# A helical minibinder against a NIPSNAP domain

## The interface at the outset

We began with a 71-residue minibinder that laid its first two helices against a largely helical face of its target, a NIPSNAP domain-containing protein from Gammaproteobacteria. Every structure and every effect on binding here was computed, not measured.

Target sequence: MTGGRRMIYEIRNYHYEPSAMTAYRTWATDIALPYIREHLDLVGFWVNLDEPPEVNGKPQDDLGCATVTWILRWDDIETRHSVMSRVFANDEWRSIMGRNPGVENYHRTEAKFAEQL

Starting binder: SSEEAEEAIEELAEELRELMKEVSSKPKPTPEDKREVAILFLQFQDIKGGSPEAIKIFKEFEKQAKKILKR

Here is the predicted structure of the unmutated complex.
């Protein structure tokens, strides 16, 4: 391992419907996360506590903070694109999503790419 | 590889396009039709990437998917 090589991180934030989060946690824990851990370099997967988030400044919209955050680690962006396509553009993931508590509950999703300082 | 990702995106886009065409030809979509459209739309959203071409296609699909889901 060379000391000059830098990994990149993909930070994913979902505004999943707050009233559906109990069912989402069960689906994520029992069904989605086993698949994700098997196929991806998962740094972590978090859902919000009941503690109100601390939000300051002018909002982008009326959705507030994301309710789900998860982080993936990649060697580079090319690898990310190839692996994400293979892992998520298939019938197994489609079946997993079919068991999601409600795909209509994803009010906004975003993914950003970052380096670690 | 870039080629593998582009191929997967194109295949999913065609599948979503075909599904939305089929569902739109009905007098009224069923709840299952709406679920299938929503699932494929989210799959596409996750893998399409951020290129200008991908965003253009996404906006077209988003408009069609929203129309179906509101029916």
């Amino acid at each position: 391992m060379t000391g000059g090589r830098r990994m990149i991180y993909e930070i994913r934030n979902y505004h999943y419907e707050p009233s559906a989060m109990t069912a989402y946690r069960t689906w994520a824990t029992d069904i989605a996360l086993p698949y994700i851990r098997e196929h991806l370099d998962l740094v972590g997967f978090w859902v919000n506590l009941d503690e109100p988030p601390e939000v300051n400044g002018k909002p982008q919209d009326d959705l507030g903070c994301a309710t789900v955050t998860w982080i993936l680690r990649w060697d580079d962006i090319e690898t990310r694109h190839s692996v994400m396509s293979r892992v998520f553009a298939n019938d197994e993931w489609r079946s997993i999503m079919g068991r999601n508590p409600g795909v209509e509950n994803y009010h906004r999703t975003e993914a950003k790419f970052a380096e670690q300082l | 590889s870039s080629e593998e990702a582009e191929e997967a995106i194109e295949e999913l886009a065609e599948e979503l396009r075909e599904l939305m065409k089929e569902v739109s030809s009905k007098p009224k979509p069923t709840p299952e039709d709406k679920r299938e459209v929503a699932i494929l739309f989210l799959q596409f959203q996750d893998i399409k990437g951020g290129s200008p071409e991908a965003i253009k296609i996404f906006k077209e699909f988003e408009k069609q998917a929203k129309k179906i889901l509101k029916r």

Helix 2 made most of the contacts. Its A38, I39 and L42 covered a hydrophobic patch formed by the target's M97, V103 and Y106, while L40 leaned on target R94. Then came a polar stretch, with binder Q43 reaching target F88 and R94, binder Q45 reaching target T109, and binder D46 pairing with target R12. Just beyond the helix, I47 rested on target S85. Helix 1 sat more lightly, with S1 and A5 at target S82 and E15 paired with target R94.

Each step was made on the best design so far, which we'll call the baseline, and compared with it.

## The hydrophobic patch and its surroundings

Step 1 was L42→I, at a leucine lying against the target's V103 and Y106. Predicted binding was reduced, so the leucine stayed. The isoleucine touched target M97 and V103 but no longer Y106, and binder I39 picked up target G98. Isoleucine branches closer to the backbone than leucine, and that shape probably suited the reach toward the tyrosine less well.

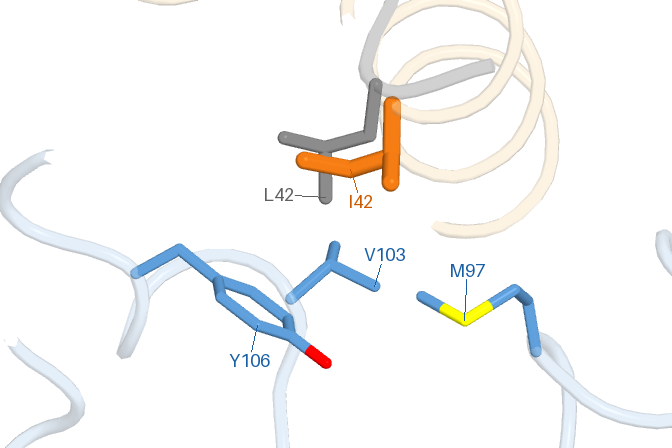
L42→I, with the old side chain in gray, the new one in orange, and target M97, V103 and Y106 in blue. The close-ups each come from a single predicted structure, whose polar contacts are dashed; only those that persist from model to model count as bonds in the text.

Step 2 combined I9→E/E15→D/Q43→F. I9 had grazed target S85, E15 had formed a salt bridge with target R94, and Q43 had hydrogen-bonded to that arginine and to the backbone of target F88. The variant ranked far worse and was dropped. It could not be placed reliably on the target, leaving no new contacts to read. Phenylalanine cannot make glutamine's side-chain hydrogen bonds, and aspartate has less reach than glutamate, so either loss may have contributed.

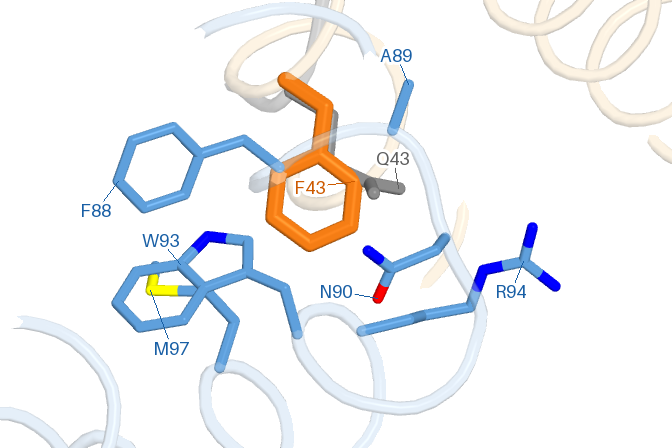
Q43→F, shown with target F88, N90, W93 and R94.

In step 3, A5→M/L12→V/I39→F replaced an alanine against target S82, a leucine just brushing target R94, and an isoleucine on target M97. Predicted binding fell sharply, and the baseline stood. No dependable binding arrangement emerged. All three positions remained hydrophobic, which suggests a problem of size or shape, though we cannot say where.

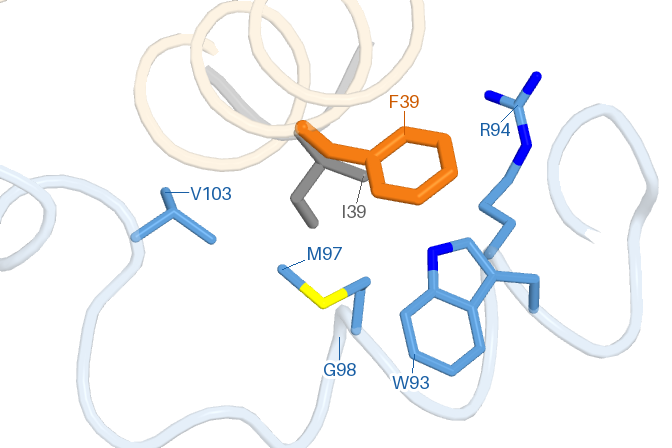
I39→F, shown with target R94, M97, G98 and V103.

Step 4 was A5→L/L12→E/Q45→R. The first two residues sat by target S82 and R94, and Q45 hydrogen-bonded to target T109. This design was expected to be a much weaker binder and was set aside. Its position on the target was uncertain. As in step 3, a larger residue had replaced A5, so crowding there is one possible cause.

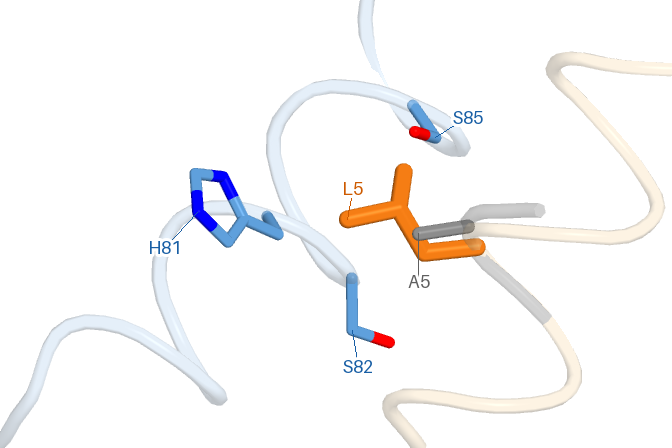
A5→L overlaid on the baseline's pose, beside target H81, S82 and S85.

## The polar stretch of helix 2

Step 5 brought S1→N/I39→L/D46→Y. S1 had a backbone hydrogen bond with target S82, I39 lay on target M97, and D46 formed the salt bridge with target R12. The variant ranked worse and was not kept. N1 made no lasting contact, but L39 spread over target M97, G98 and V103, and Y46 nestled among target R12, W70, M84, F88 and W93. The broader packing apparently did not repay the lost polar interactions.

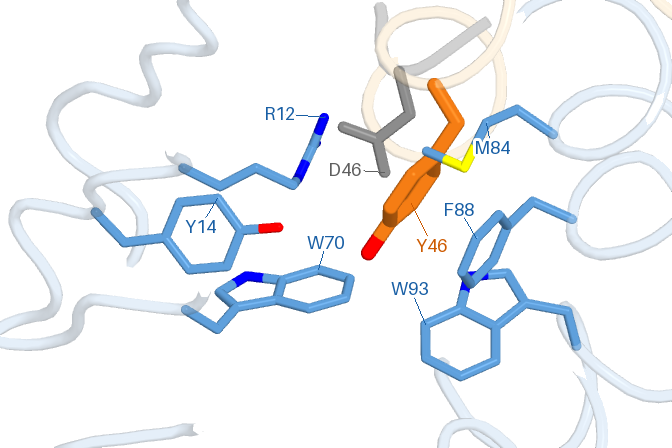
D46→Y among target R12, W70, M84, F88 and W93.

Step 6 was S2→Y/A38→F/Q43→D. S2 had skimmed target E78, A38 had met target V103, and Q43 had linked target F88 and R94. Predicted binding was greatly reduced, leaving the baseline in place. Y2 engaged target E78 and H81, F38 reached target V103 and E104, and D43 formed a salt bridge with target R94. But the bond to the target's F88 backbone was gone. A charged aspartate side chain cannot donate a hydrogen bond as glutamine can, which may have mattered, as may the added rings.

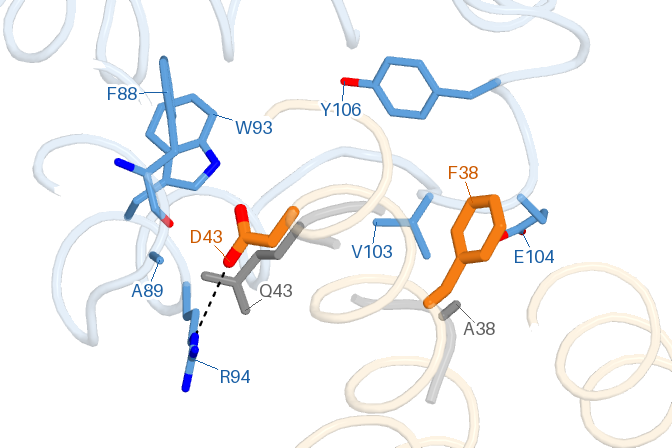
A38→F/Q43→D, with target F88, R94, V103 and E104.

Step 7, D46→G, removed the side chain paired with target R12. The result was expected to be a weaker binder, and the aspartate was retained. Glycine still reached that arginine through a backbone hydrogen bond. Nearby, binder L42 took over from I39 on target M97, and binder I47 gained target M84. Because this change came alone, it was our clearest sign that the salt bridge contributed.

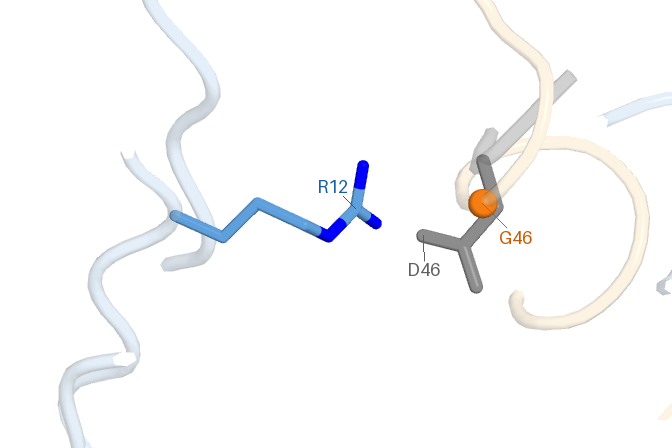
D46→G beside target R12.

Step 8, Q45→S, shortened the residue that hydrogen-bonded to target T109. Predicted binding was essentially unchanged, and the baseline kept its glutamine. Serine held no steady contact, while binder D46 gained a backbone hydrogen bond with target R80. Either the original bond was worth little, or the new one made up for it.

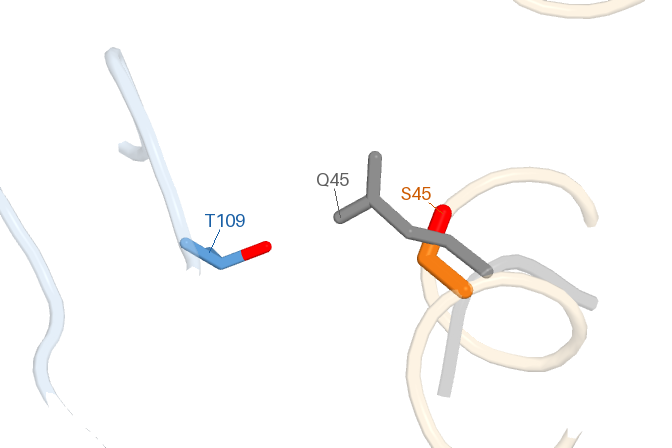
Q45→S beside target T109.

## Across both binder helices

In step 9, L12→W altered the helix 1 leucine that lightly touched target R94. It ranked far worse and was discarded. The tryptophan also only grazed that arginine, so the contacts did not explain the drop. Its large double ring may have disturbed the binder's own packing.

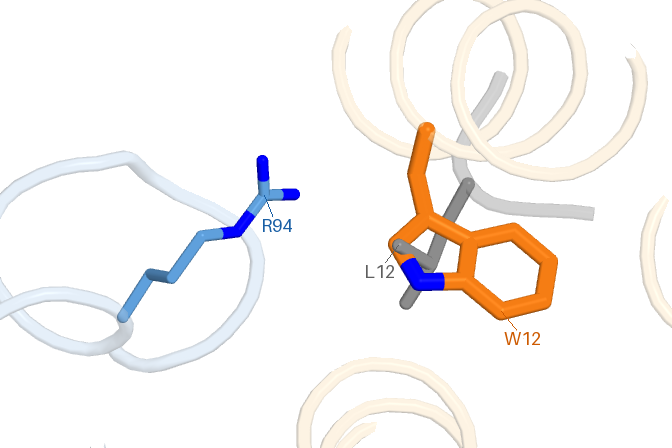
L12→W near target R94.

Step 10 was I39→V/L42→V/D46→N, at two residues covering target M97, V103 and Y106 and at the partner of target R12. Predicted binding dropped steeply, and none of the changes was kept. No trustworthy pose was found. Shorter side chains on the patch and a neutral amide opposite the arginine plausibly loosened both regions at once.

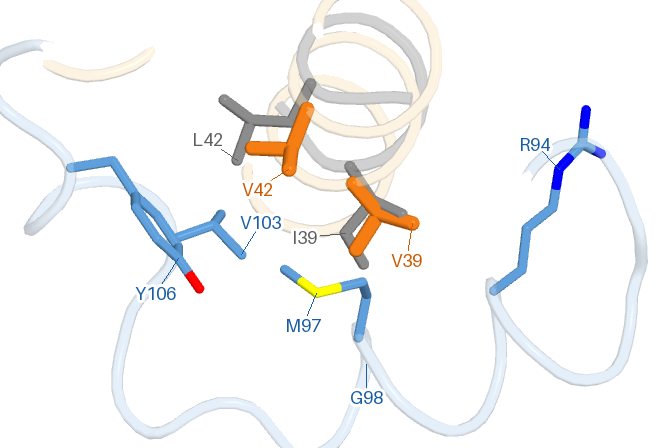
I39→V/L42→V, shown with target M97, V103 and Y106.

Step 11, S1→T/I39→D/Q45→G, replaced residues touching target S82, M97 and T109, respectively. This variant ranked far below the baseline, which stayed. Again the binder had no well-defined placement. A carboxylate is costly to bury against methionine, and glycine tends to destabilize a helix, so there was more than one possible cause.

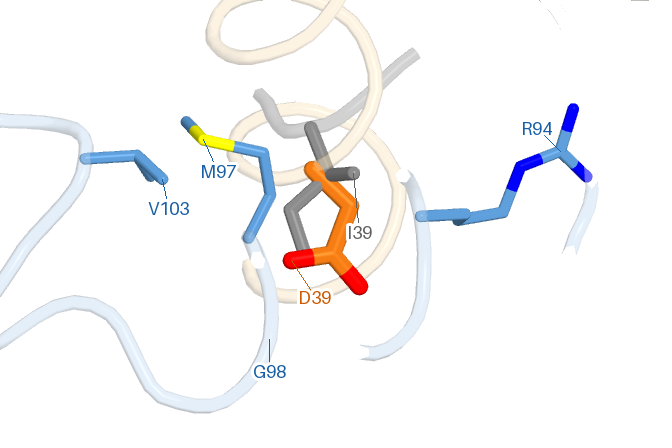
I39→D overlaid on the baseline's pose, with target R94, M97, G98 and V103.

Step 12 joined E4→S/D46→Y/I47→W. E4 had no steady partner, D46 had paired with target R12, and I47 had rested on target S85. The design was expected to bind much more weakly and went no further. S4 stayed out of contact. Y46 lay against target R12, M84 and F88 and made hydrogen bonds with target Y14 and R80, while W47 moved onto target A89. Binder Q43 gained packing with target F88 and W93 but lost its hydrogen bond to target R94. Besides costing the salt bridge, the neighboring rings may have shifted the end of helix 2.

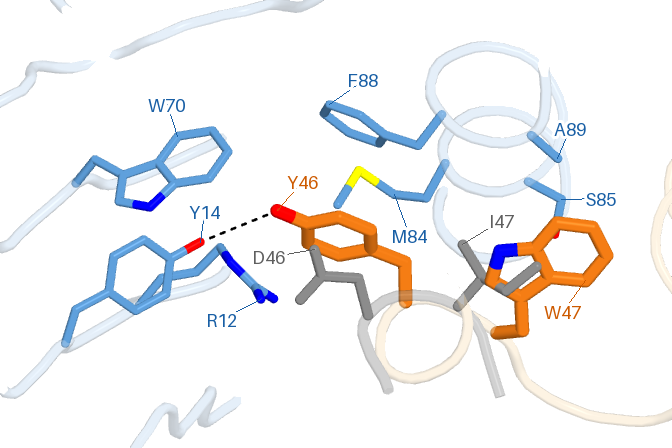
D46→Y/I47→W, with target R12, Y14, M84, S85, F88 and A89.

Step 13 was S1→D/A5→S/A8→E. S1 and A5 had both contacted target S82, and A8 had just reached target S85 and A89. Predicted binding was reduced, so the baseline held. E8 settled against target S85 and R86 and hydrogen-bonded to the latter's backbone. However, D1 and S5 made only glancing contacts, and binder Q43 lost its packing against target R94. Those losses seem to have outweighed the gain.

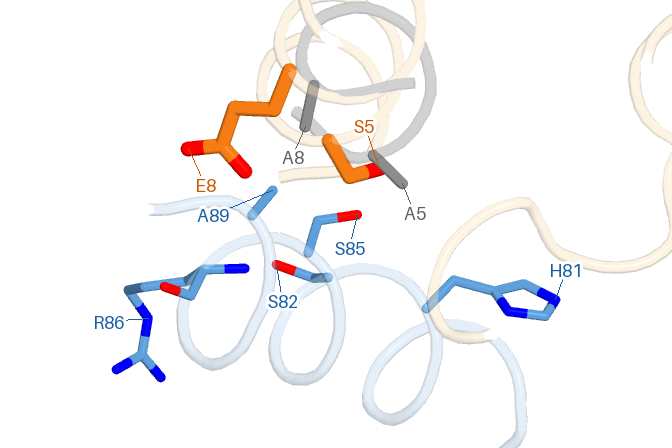
A5→S/A8→E along target H81, S82, S85, R86 and A89.

## Around the target's A89 and R94

Step 14 made L12→F/E15→F/I47→L. L12 had brushed target R94, E15 had been salt-bridged to it, and I47 had lain on target S85. The combination ranked much worse and was left behind. The predicted complex was too uncertain to interpret. Removing the arginine's acidic partner is a reasonable suspect, although that change was not isolated.

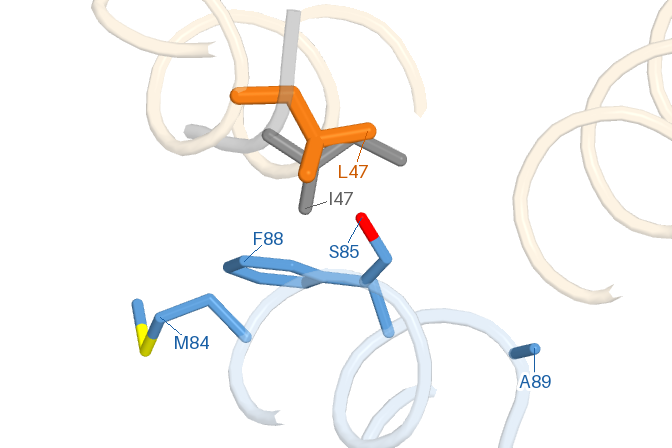
I47→L, shown with target M84, S85, F88 and A89.

Step 15 was S1→R/L42→W/Q43→E, at residues meeting the target's S82, its V103 and Y106, and its F88 and R94, respectively. Predicted binding was strongly reduced, and the baseline remained. R1 leaned on target E78, and W42 on target Y14, M97 and Y106. E43 formed a salt bridge with target R94 and bonded to the backbone of target A89 instead of F88. These contacts looked reasonable and gave no obvious explanation, though position 42 had let go of target V103.

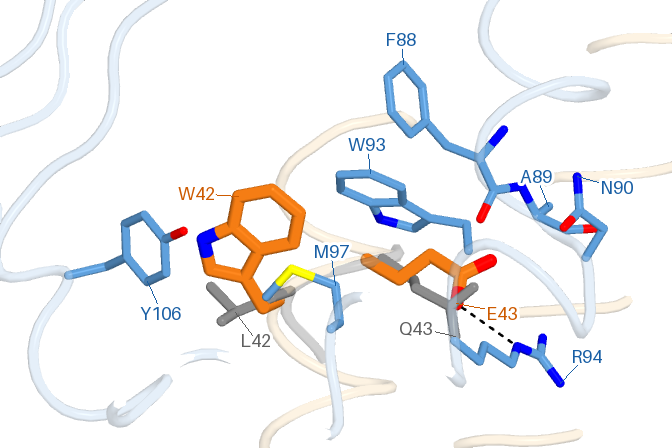
L42→W/Q43→E, with target F88, A89, R94, M97 and Y106.

Step 16, L40→Y, replaced the leucine leaning on target R94. Predicted binding improved, and this variant became the baseline. The tyrosine kept the packing and added a hydrogen bond to the arginine. Binder L12 now rested on target A89, and binder I39 extended to target V103. Meanwhile, binder Q45 lost its bond to target T109, and binder E15 came close to the like-charged target D91. Tyrosine probably suited this spot because it offers an arginine both a flat surface and a polar hydroxyl.

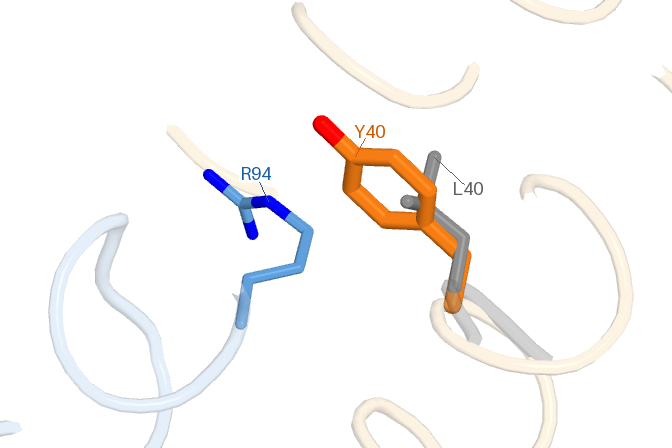
L40→Y beside target R94.

Step 17 added S1→G/A8→I/L12→F to the design carrying Y40. There, S1 only grazed target S82, A8 lightly touched target S85 and A89, and L12 rested on that same A89. The variant ranked better, and all three changes were kept. I8 fitted against target S85 and R86, while G1 and F12 retained their predecessors' contacts. Filling the space at position 8 is a plausible reason, but the changes came together and none can take sole credit.

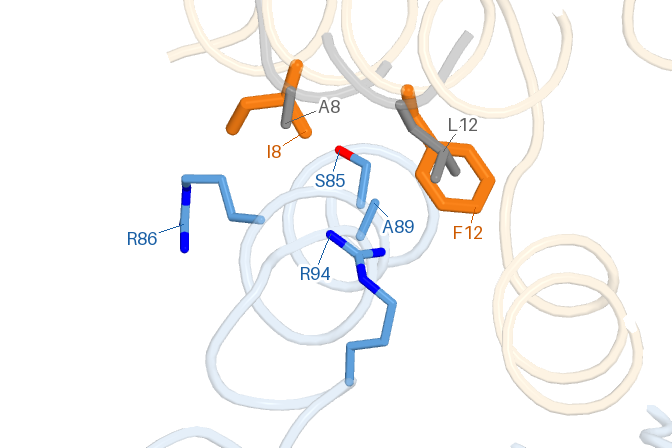
A8→I/L12→F, with target S85, R86, A89 and R94.

## The whole interface

The best design overall carried S1→G/A8→I/L12→F/L40→Y. It ranked far better than the start, and its interface was predicted with confidence.

Final binder: GSEEAEEIIEEFAEELRELMKEVSSKPKPTPEDKREVAIYFLQFQDIKGGSPEAIKIFKEFEKQAKKILKR

In this complex, binder Q45 again bonded to target T109, and binder Q43 also reached the backbone of target N90. Binder I9 and K48 lay against target S85 and H81, respectively.

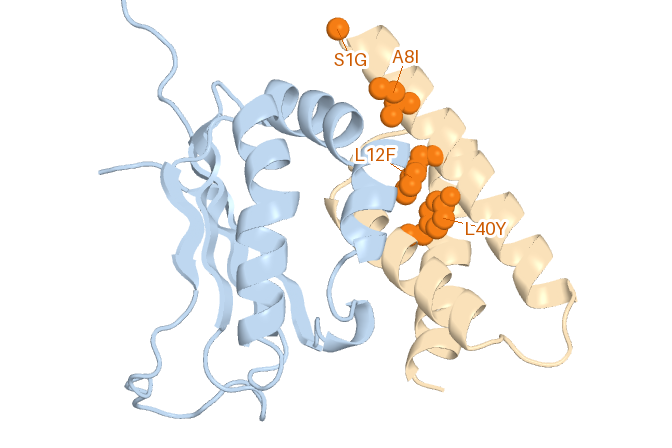
The final complex, with the target in pale blue, the binder in pale orange, and side chains that differ from the start as orange spheres.

So what did this target want? On its M97, V103 and Y106 patch, the predictions favored medium-sized aliphatic residues at binder positions 39 and 42, with leucine preferred over isoleucine at 42. Opposite target R12, they favored an aspartate at 46. Around target R94, they favored a tyrosine at 40, alongside a glutamate at 15 and a glutamine at 43 that also bonded to the target's backbone. Along target S85 to A89, they favored isoleucine at 8 together with phenylalanine at 12. The evidence for positions 8, 15, 39 and 43, and for that phenylalanine, came only from combined changes. Position 45 tolerated serine.

The predictions argued against tryptophan at 12 and against giving up the charge at 46. Less certainly, they disfavored enlarging binder A5, putting a charge at 39, or replacing binder Q43 with an acid or a ring. Extra contact that displaced existing polar bonds often ranked worse. What the predictions favored was added packing that left the binder's E15, Q43 and D46 with their partners.